A binder for HesB, an Fe-S cluster assembly protein from Actinomadura, faces a chemically mixed site. A proline-rich loop carrying both lysine and glutamate lies among strands and a helix, so nonpolar surfaces, charges and backbone groups must all be accommodated in a small space.

Target sequence: MLTLTDDAVTAISAMIAKPELPPRSGLRIAPREDDPESFFLILTSDPAPDDHVIDENGARIFLEPRAAKALADKSLHVRADGGGAIAFTLT

Starting nanobody: QVQLVESGGGLVQAGDSLRLSCAASGRTDSILAMGWFRQAPGKERERVASIMLSNGYTDYADSVKGRFTISRDNAKRTLYLQMNTLKPEDTAVYYCAALDTRLQSYWGQGTQVTVSS

A model of the two together, with the target as the first chain:
């Protein structure tokens, strides 16, 4: 199962706690259509019916089934990018 | 940057309807979600309704379900809150809010809604 670092839990929980978002919002991870070995991350209001759901201390992740399988031995990390932006990496 | 201006508040009687409007200007093409919030004197601000702009998903506080409807006019960059069957406990300042794709929040200055019995 995909694991989340403590920094990733902190960042994602703060992100989806924004009051403007629907209360069951989460970060969805799915394979790209043009490159299935790559993944994209997007905020969404609900999981898709077949998504695997991870909820770690308020950090909600929705894994598309192929992403759930492919990322089972990976960890989701967070780092600051140049310019102060936050980036997620899978290792 | 996003600017939000609410209008449509006022004094009404219980059972009446009101429609609030929120005009958005600036970089509105980067807005991720919008919502209506309210705050009565001496109480914490609460979410009333929200809408996710990518898919139109809406969510409502239990206290307003079935009476209030959030909607958006795609062409006019305007968010609405239709409030039907108003009750005295709906009395509050109502705020429009937006969250952009950089996770910055924008708030209007609010519009007063007063519902008398």
């Amino acid at each position: 199962m995909l694991t989340l670092t403590d920094d990733a839990v902190t960042a994602i929980s703060a992100m989806i706690a924004k009051p403007e978002l629907p209360p069951r919002s989460g970060l969805r991870i799915a394979p790209r259509e043009d490159d299935p070995e790559s993944f994209f991350l997007i905020l969404t209001s609900d999981p898709a019916p077949d998504d695997h759901v991870i909820d770690e201390n308020g950090a909600r992740i929705f894994l598309e089934p192929r992403a759930a399988k492919a990322l089972a031995d990976k960890s989701l990390h967070v780092r600051a990018d140049g310019g102060g932006a936050i980036a997620f990496t899978l290792t | 940057q996003v600017q939000l201006v609410e209008s449509g508040g006022g004094l009404v009687q219980a059972g009446d309807s009101l429609r609030l409007s929120c005009a958005a200007s600036g970089r509105t093409d980067s807005i991720l979600a919008m919502g209506w919030f309210r705050q009565a004197p001496g109480k914490e601000r609460e979410r009333v309704a929200s809408i996710m702009l990518s898919n139109g998903y809406t969510d409502y506080a239990d206290s307003v379900k079935g009476r209030f409807t959030i909607s958006r006019d795609n062409a006019k960059r305007t968010l609405y809150l239709q409030m039907n069957t108003l009750k005295p406990e709906d009395t509050a300042v109502y705020y429009c809010a937006a969250l952009d794709t950089r996770l910055q929040s924008y708030w209007g200055q609010g519009t007063q809604v007063t519902v008398s019995s």

The structures and binding effects described here are all computed, and none is measured. Residues are numbered sequentially along each chain, without an antibody numbering scheme. Every replacement is in the nanobody, which begins with no reliable modelled position on the target.

## Step 1: Position 57

Tyr57 to His, in CDR2, leaves predicted affinity essentially unchanged. The ring becomes smaller and more polar, but neither version docks convincingly, so there are no contacts to compare. Tyr57 stays.

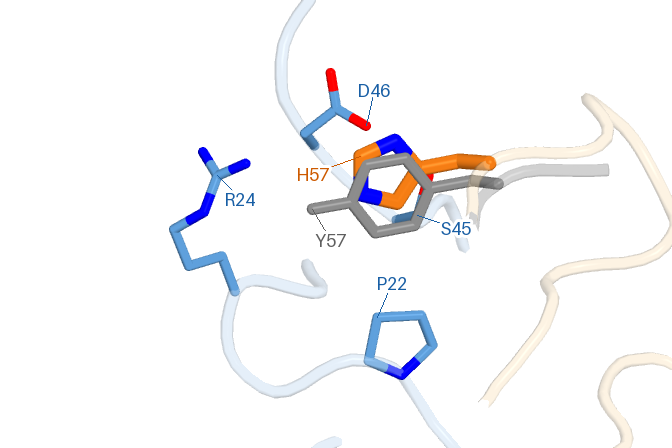
Tyr57 to His near target Pro22, Arg24, Ser45 and Asp46, with the old side chain gray, the new one orange and the target's residues blue. In every panel, a dashed line is a polar contact in that particular model; the text follows the consensus of the predictions, so the two can differ.

## Step 2: Positions 33 and 105

Ala33 to Gly in CDR1, with Ser105 to Asn in CDR3, has a negative predicted effect. One removes a methyl group and the other enlarges a polar side chain. Without a settled complex, contacts cannot explain the loss. Neither is kept.

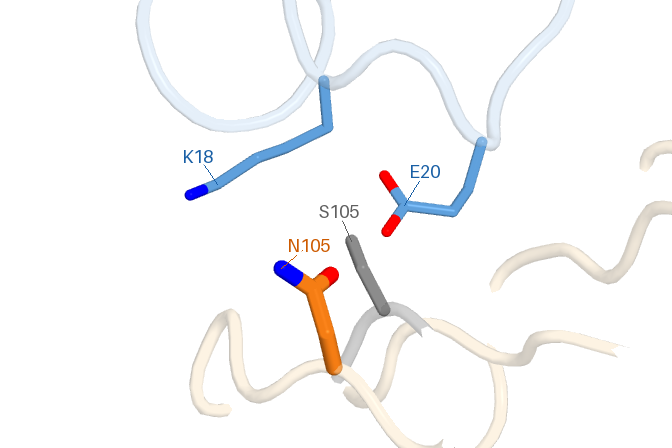
Ser105 to Asn near target Lys18 and Glu20.

## Step 3: Position 52

Met52 to Leu, in CDR2, is predicted to be advantageous. A credible complex now appears, with Leu52 resting against the target's Pro22, Leu43 and Thr44. A shorter, branched hydrocarbon probably fits this patch between loop and strand more snugly than flexible methionine. This becomes the best design so far.

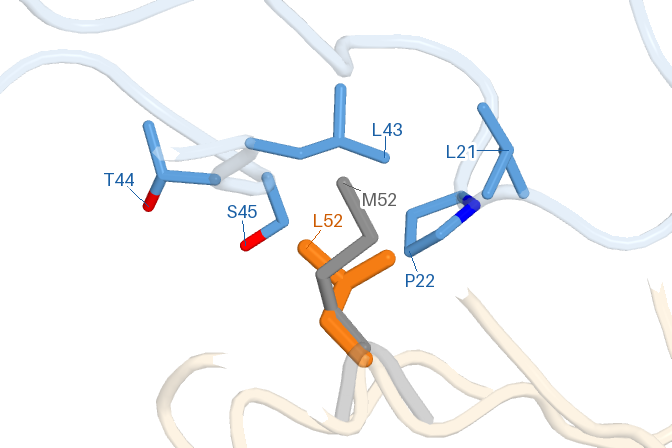
Met52 to Leu near target Pro22, Leu43 and Thr44, with the old binder laid onto the new pose.

## Step 4: Positions 52 and 103

With Leu52 to Ile and Leu103 to Phe, predicted affinity is lower. Leu52 loses its defined packing as the model becomes uncertain, and so does Leu103, which lies against the target's Met15 and hydrogen-bonds through its backbone to target Lys18. A rigid ring may be too bulky there, but the two effects cannot be separated. Both leucines stay.

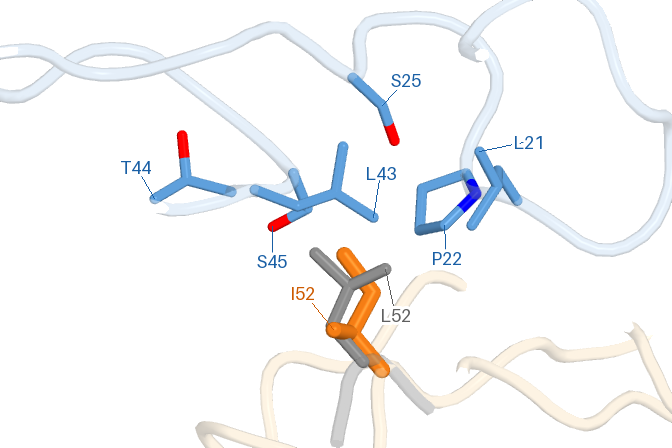
Leu52 to Ile near target Pro22, Leu43 and Thr44.

## Step 5: Positions 50 and 99

Ser50 to Glu, together with Leu99 to Trp, is predicted to be severely damaging. Ser50 hydrogen-bonds to the backbone of target Glu20 and touches Pro22, while Leu99 lies against target Lys18, Glu20 and Leu21. The variant has no dependable placement. Crowding by either side chain, or repulsion between glutamates, could be responsible, and both are discarded.

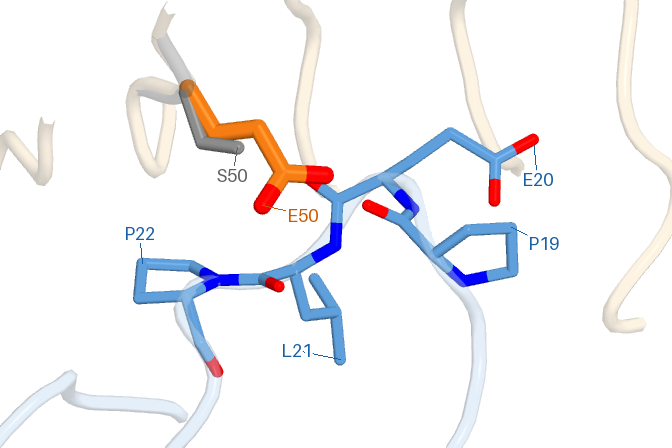
Ser50 to Glu near target Pro19 through Pro22, with the variant laid onto the earlier design's pose.

## Step 6: Position 52

Leu52 to Asn gives much lower predicted affinity. The packing on target Pro22, Leu43 and Thr44 gives way to an uncertain complex. Asparagine is close to leucine in size, so polarity is the likely problem: burying an amide against hydrocarbon costs it its bonds to water. Leu52 is retained.

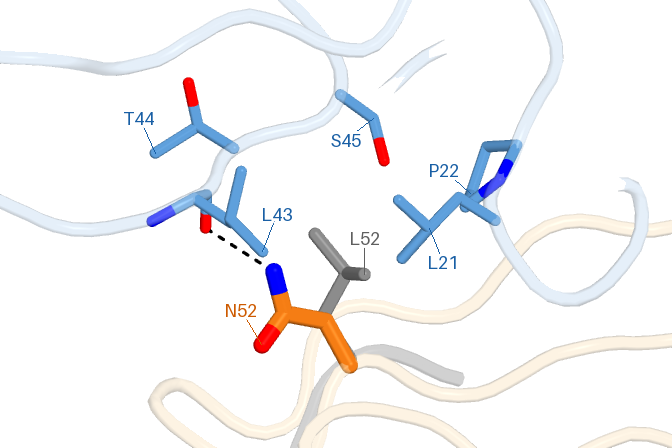
Leu52 to Asn near target Leu21, Pro22, Leu43 and Thr44.

## Step 7: Position 102

For Arg102 to Phe, in CDR3, the predicted effect is strongly negative. Arginine hydrogen-bonds to the backbone of target Gly83 and leans on Gly84, whereas the variant finds no convincing position. Exposed backbone plausibly suits a flexible hydrogen-bond donor better than a nonpolar ring. Arg102 stays.

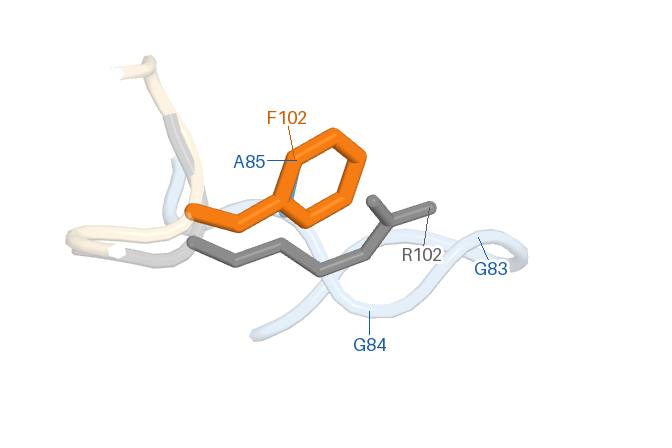
Arg102 to Phe near target Gly83, Gly84 and Ala85.

## Step 8: Positions 52 and 57

Combining Leu52 to Ile with Tyr57 to Asn makes predicted affinity higher. Ile52 covers the same target residues as leucine. Where Tyr57 merely rests on target Ser45, Asn57 also hydrogen-bonds to its side chain and backbone. Nearby, the bond to target Leu43's backbone passes from the nanobody's Ser54 to its Asn55, and Ser54 leaves target Ile42.

The added polar contacts may explain the gain, though neither replacement is isolated. Isoleucine is evidently workable here, which casts suspicion on Phe103 in step 4. Both replacements enter the best design so far.

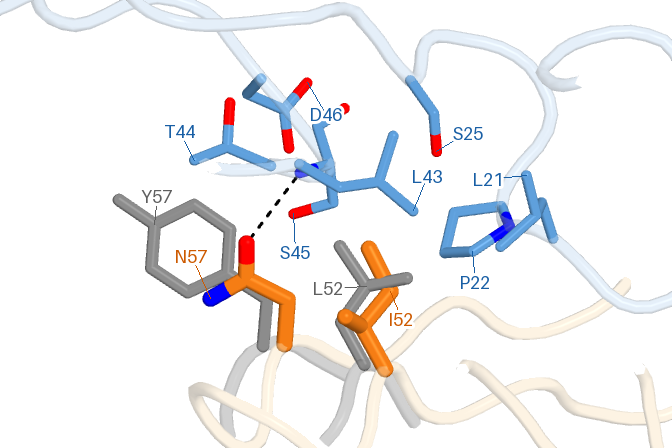
Leu52 to Ile and Tyr57 to Asn near target Pro22, Leu43, Thr44 and Ser45.

## Step 9: Positions 33 and 55

Ala33 to Val plus Asn55 to Gln is predicted to be damaging. Valine presses on target Glu20 and Leu21, which alanine only grazes. Gln55 gives up the bond to target Leu43's backbone and lies against Ile42, as does the nanobody's Ser54.

Ile52 also shifts from target Pro22 toward Leu21, and Asn57 trades its bonds to target Ser45 for one to Thr44. The added packing apparently fails to pay for this rearrangement, and the pair is dropped.

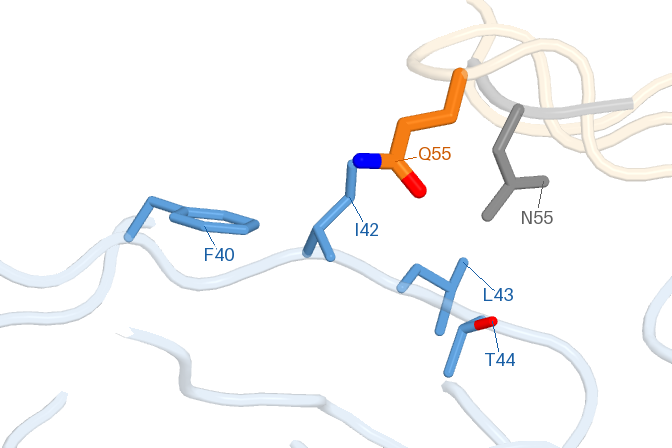
Asn55 to Gln near target Ile42, Leu43 and Thr44.

## Step 10: Position 105

Ser105 to Asn, now alone, has a large negative predicted effect. Serine hydrogen-bonds to the target's Glu20, and with asparagine the complex is no longer well defined. An amide can donate such bonds too, so the short reach of the hydroxyl probably matters. Ser105 remains.

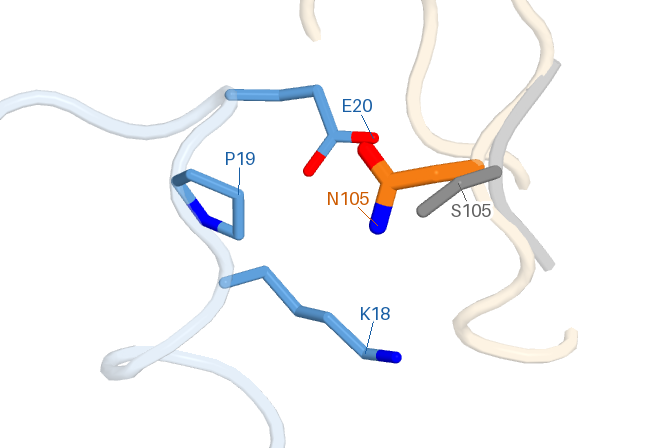
Ser105 to Asn near target Lys18, Pro19 and Glu20, with the variant laid onto the earlier design's pose.

## Step 11: Positions 52 and 97

Predicted affinity is far lower with Ile52 to Pro and Ala97 to Thr. Ile52 sits on target Pro22, Leu43 and Thr44, and Ala97 just brushes target Glu20, but the variant cannot be placed reliably. Proline may distort CDR2, or threonine may crowd the glutamate. Neither goes forward.

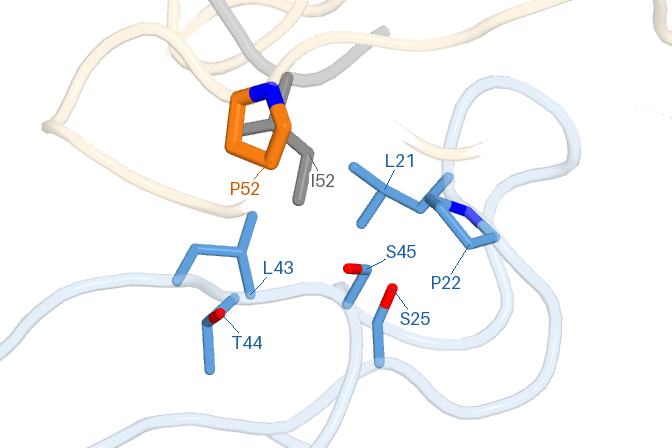
Ile52 to Pro near target Pro22, Leu43 and Thr44.

## Step 12: Positions 50 and 55

Ser50 to Leu with Asn55 to Lys is predicted to be highly damaging. The original residues hydrogen-bond to target backbone, at Glu20 and Leu43 respectively, and the variant has no settled arrangement. Leucine's side chain cannot form such a bond. As in step 5, a larger residue at 50 accompanies a loss, though again with a second change. Both are rejected.

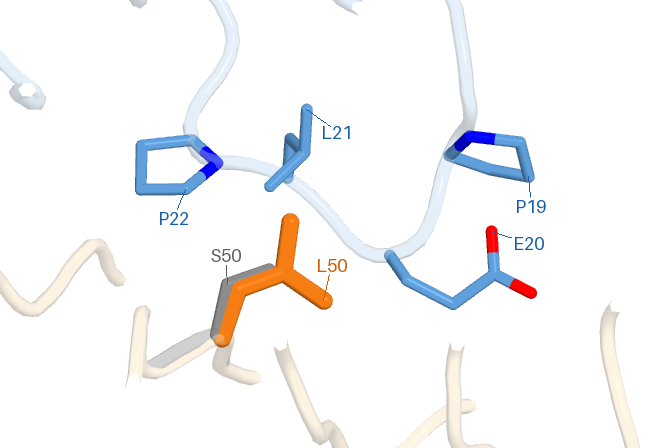
Ser50 to Leu near target Pro19 through Pro22, with the variant laid onto the earlier design's pose.

## Step 13: Positions 99 and 103

The predicted effect of Leu99 to Phe and Leu103 to Gln is sharply negative. Leu99 packs along target Lys18, Glu20 and Leu21, and Leu103 now reaches target Ile86 as well as Met15. No trustworthy complex remains afterward. Extra bulk against the loop or an amide on a nonpolar patch could each be at fault, so the leucines stay.

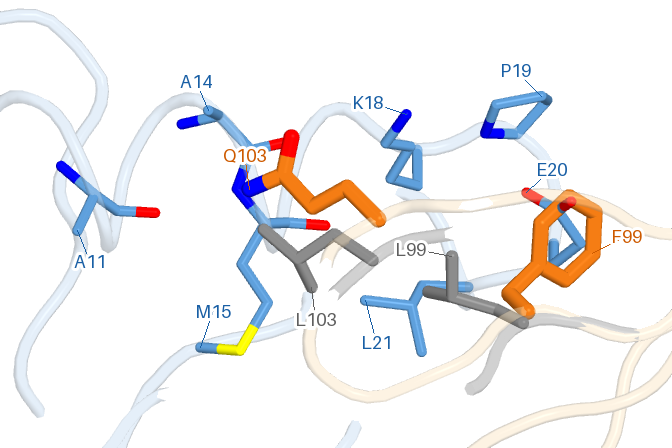
Leu99 to Phe and Leu103 to Gln near target Met15, Lys18, Glu20 and Leu21, with the variant laid onto the earlier design's pose.

## Step 14: Position 102

Arg102 to Gly lowers predicted affinity. The complex persists, but the bond to target Gly83's backbone is gone and glycine only skims target Gly84 and Ala85. Since both glycine and phenylalanine fall short, arginine's hydrogen bonding seems useful, and it is kept.

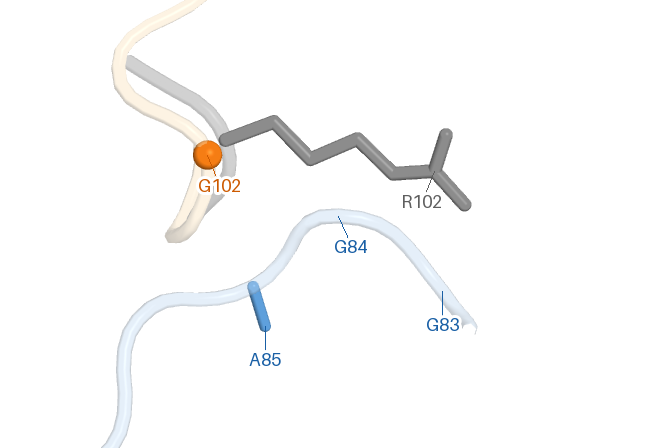
Arg102 to Gly near target Gly83, Gly84 and Ala85.

## Step 15: Position 58

Thr58 to Val, in CDR2, is predicted to be tolerated, with no real change. Neither residue makes lasting contact with the target, which probably explains why exchanging a hydroxyl for a methyl matters so little. Thr58 stays.

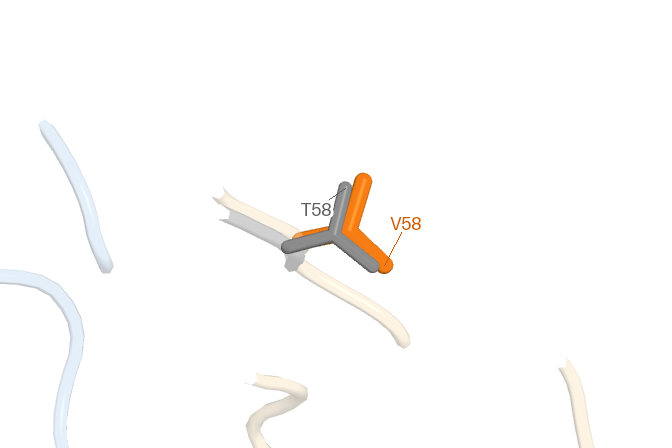
Thr58 to Val, with no target residue close enough to be drawn.

## Step 16: Position 52

With Ile52 to Met, predicted affinity falls steeply. The packing on target Pro22, Leu43 and Thr44 dissolves into the uncertainty seen at the start. Methionine is nonpolar too, so this patch appears to select for compact, branched shape as well. Ile52 is retained.

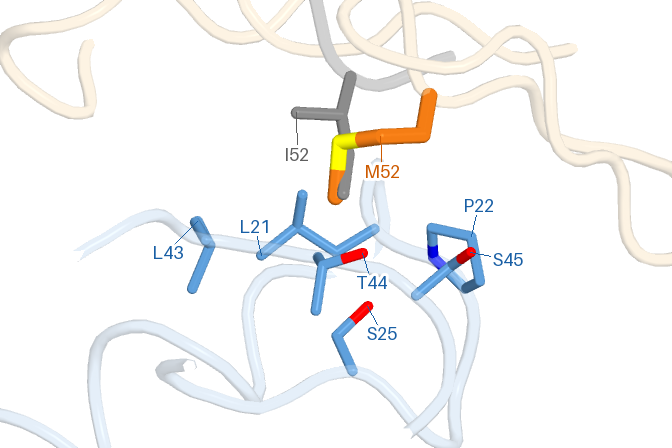
Ile52 to Met near target Pro22, Leu43 and Thr44.

## Step 17: Positions 55 and 101

Asn55 to Gln, paired with Thr101 to Arg, has a positive predicted effect. Arg101 keeps threonine's backbone-to-backbone hydrogen bond with target Ile86 and adds packing on Ala85, plausibly through its long aliphatic stem. Gln55 again exchanges the bond to target Leu43 for contact with Ile42. Asn57 gains a bond to target Thr44 and loses the one to Ser45's backbone.

Gln55 also appears in the unfavorable pair of step 9, so its partner may matter, but neither replacement is tested alone. Both are carried forward.

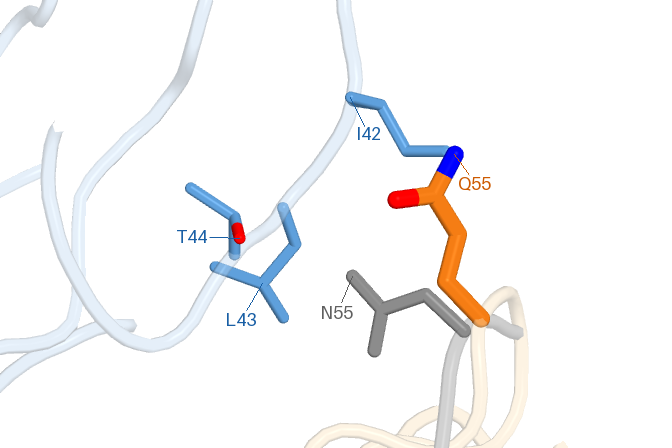
Asn55 to Gln near target Ile42, Leu43 and Thr44.

## What the target asks of a binder

The overall best design carries Ile52, Gln55, Asn57 and Arg101. Its predicted affinity is far higher than that of the start, although its modelled interface is only moderately certain.

Final nanobody: QVQLVESGGGLVQAGDSLRLSCAASGRTDSILAMGWFRQAPGKERERVASIILSQGNTDYADSVKGRFTISRDNAKRTLYLQMNTLKPEDTAVYYCAALDRRLQSYWGQGTQVTVSS

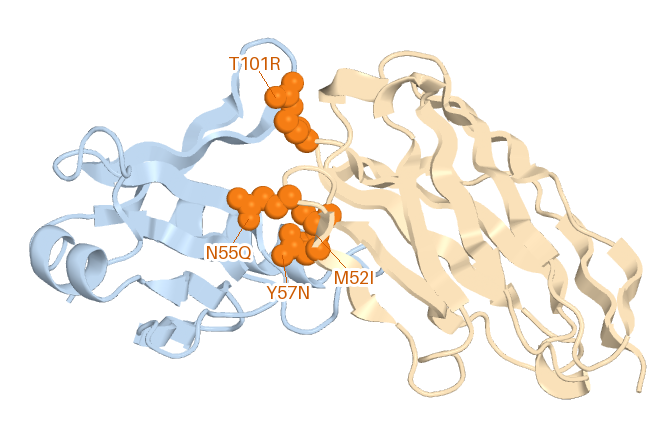
The whole final complex, with the target pale blue, the binder pale orange and side chains that differ from the start as orange spheres.

The predictions favor a branched hydrocarbon, isoleucine or leucine, at nanobody position 52, against target Pro22, Leu43 and Thr44. Beside it, Asn57 supplies a small amide for target Thr44 and Ser45, and Gln55 rests on Ile42.

Around target Glu20 they favor small hydroxyls, with Ser50 bonding to its backbone and Ser105 to its side chain. The nanobody's Ala33, Phe37, Asp59 and Leu99 pack along the same loop, while Leu103 covers target Met15. At the target's Gly83 to Ile86 segment, the favored arrangement is a backbone bond from position 101 and arginine at 102.

The clearest things to avoid are methionine or asparagine at 52, phenylalanine or glycine at 102, and asparagine at 105. Larger residues at 50, aromatic rings at 99 or 103, and glutamine at 103 are also suspect, though that evidence comes only from paired replacements.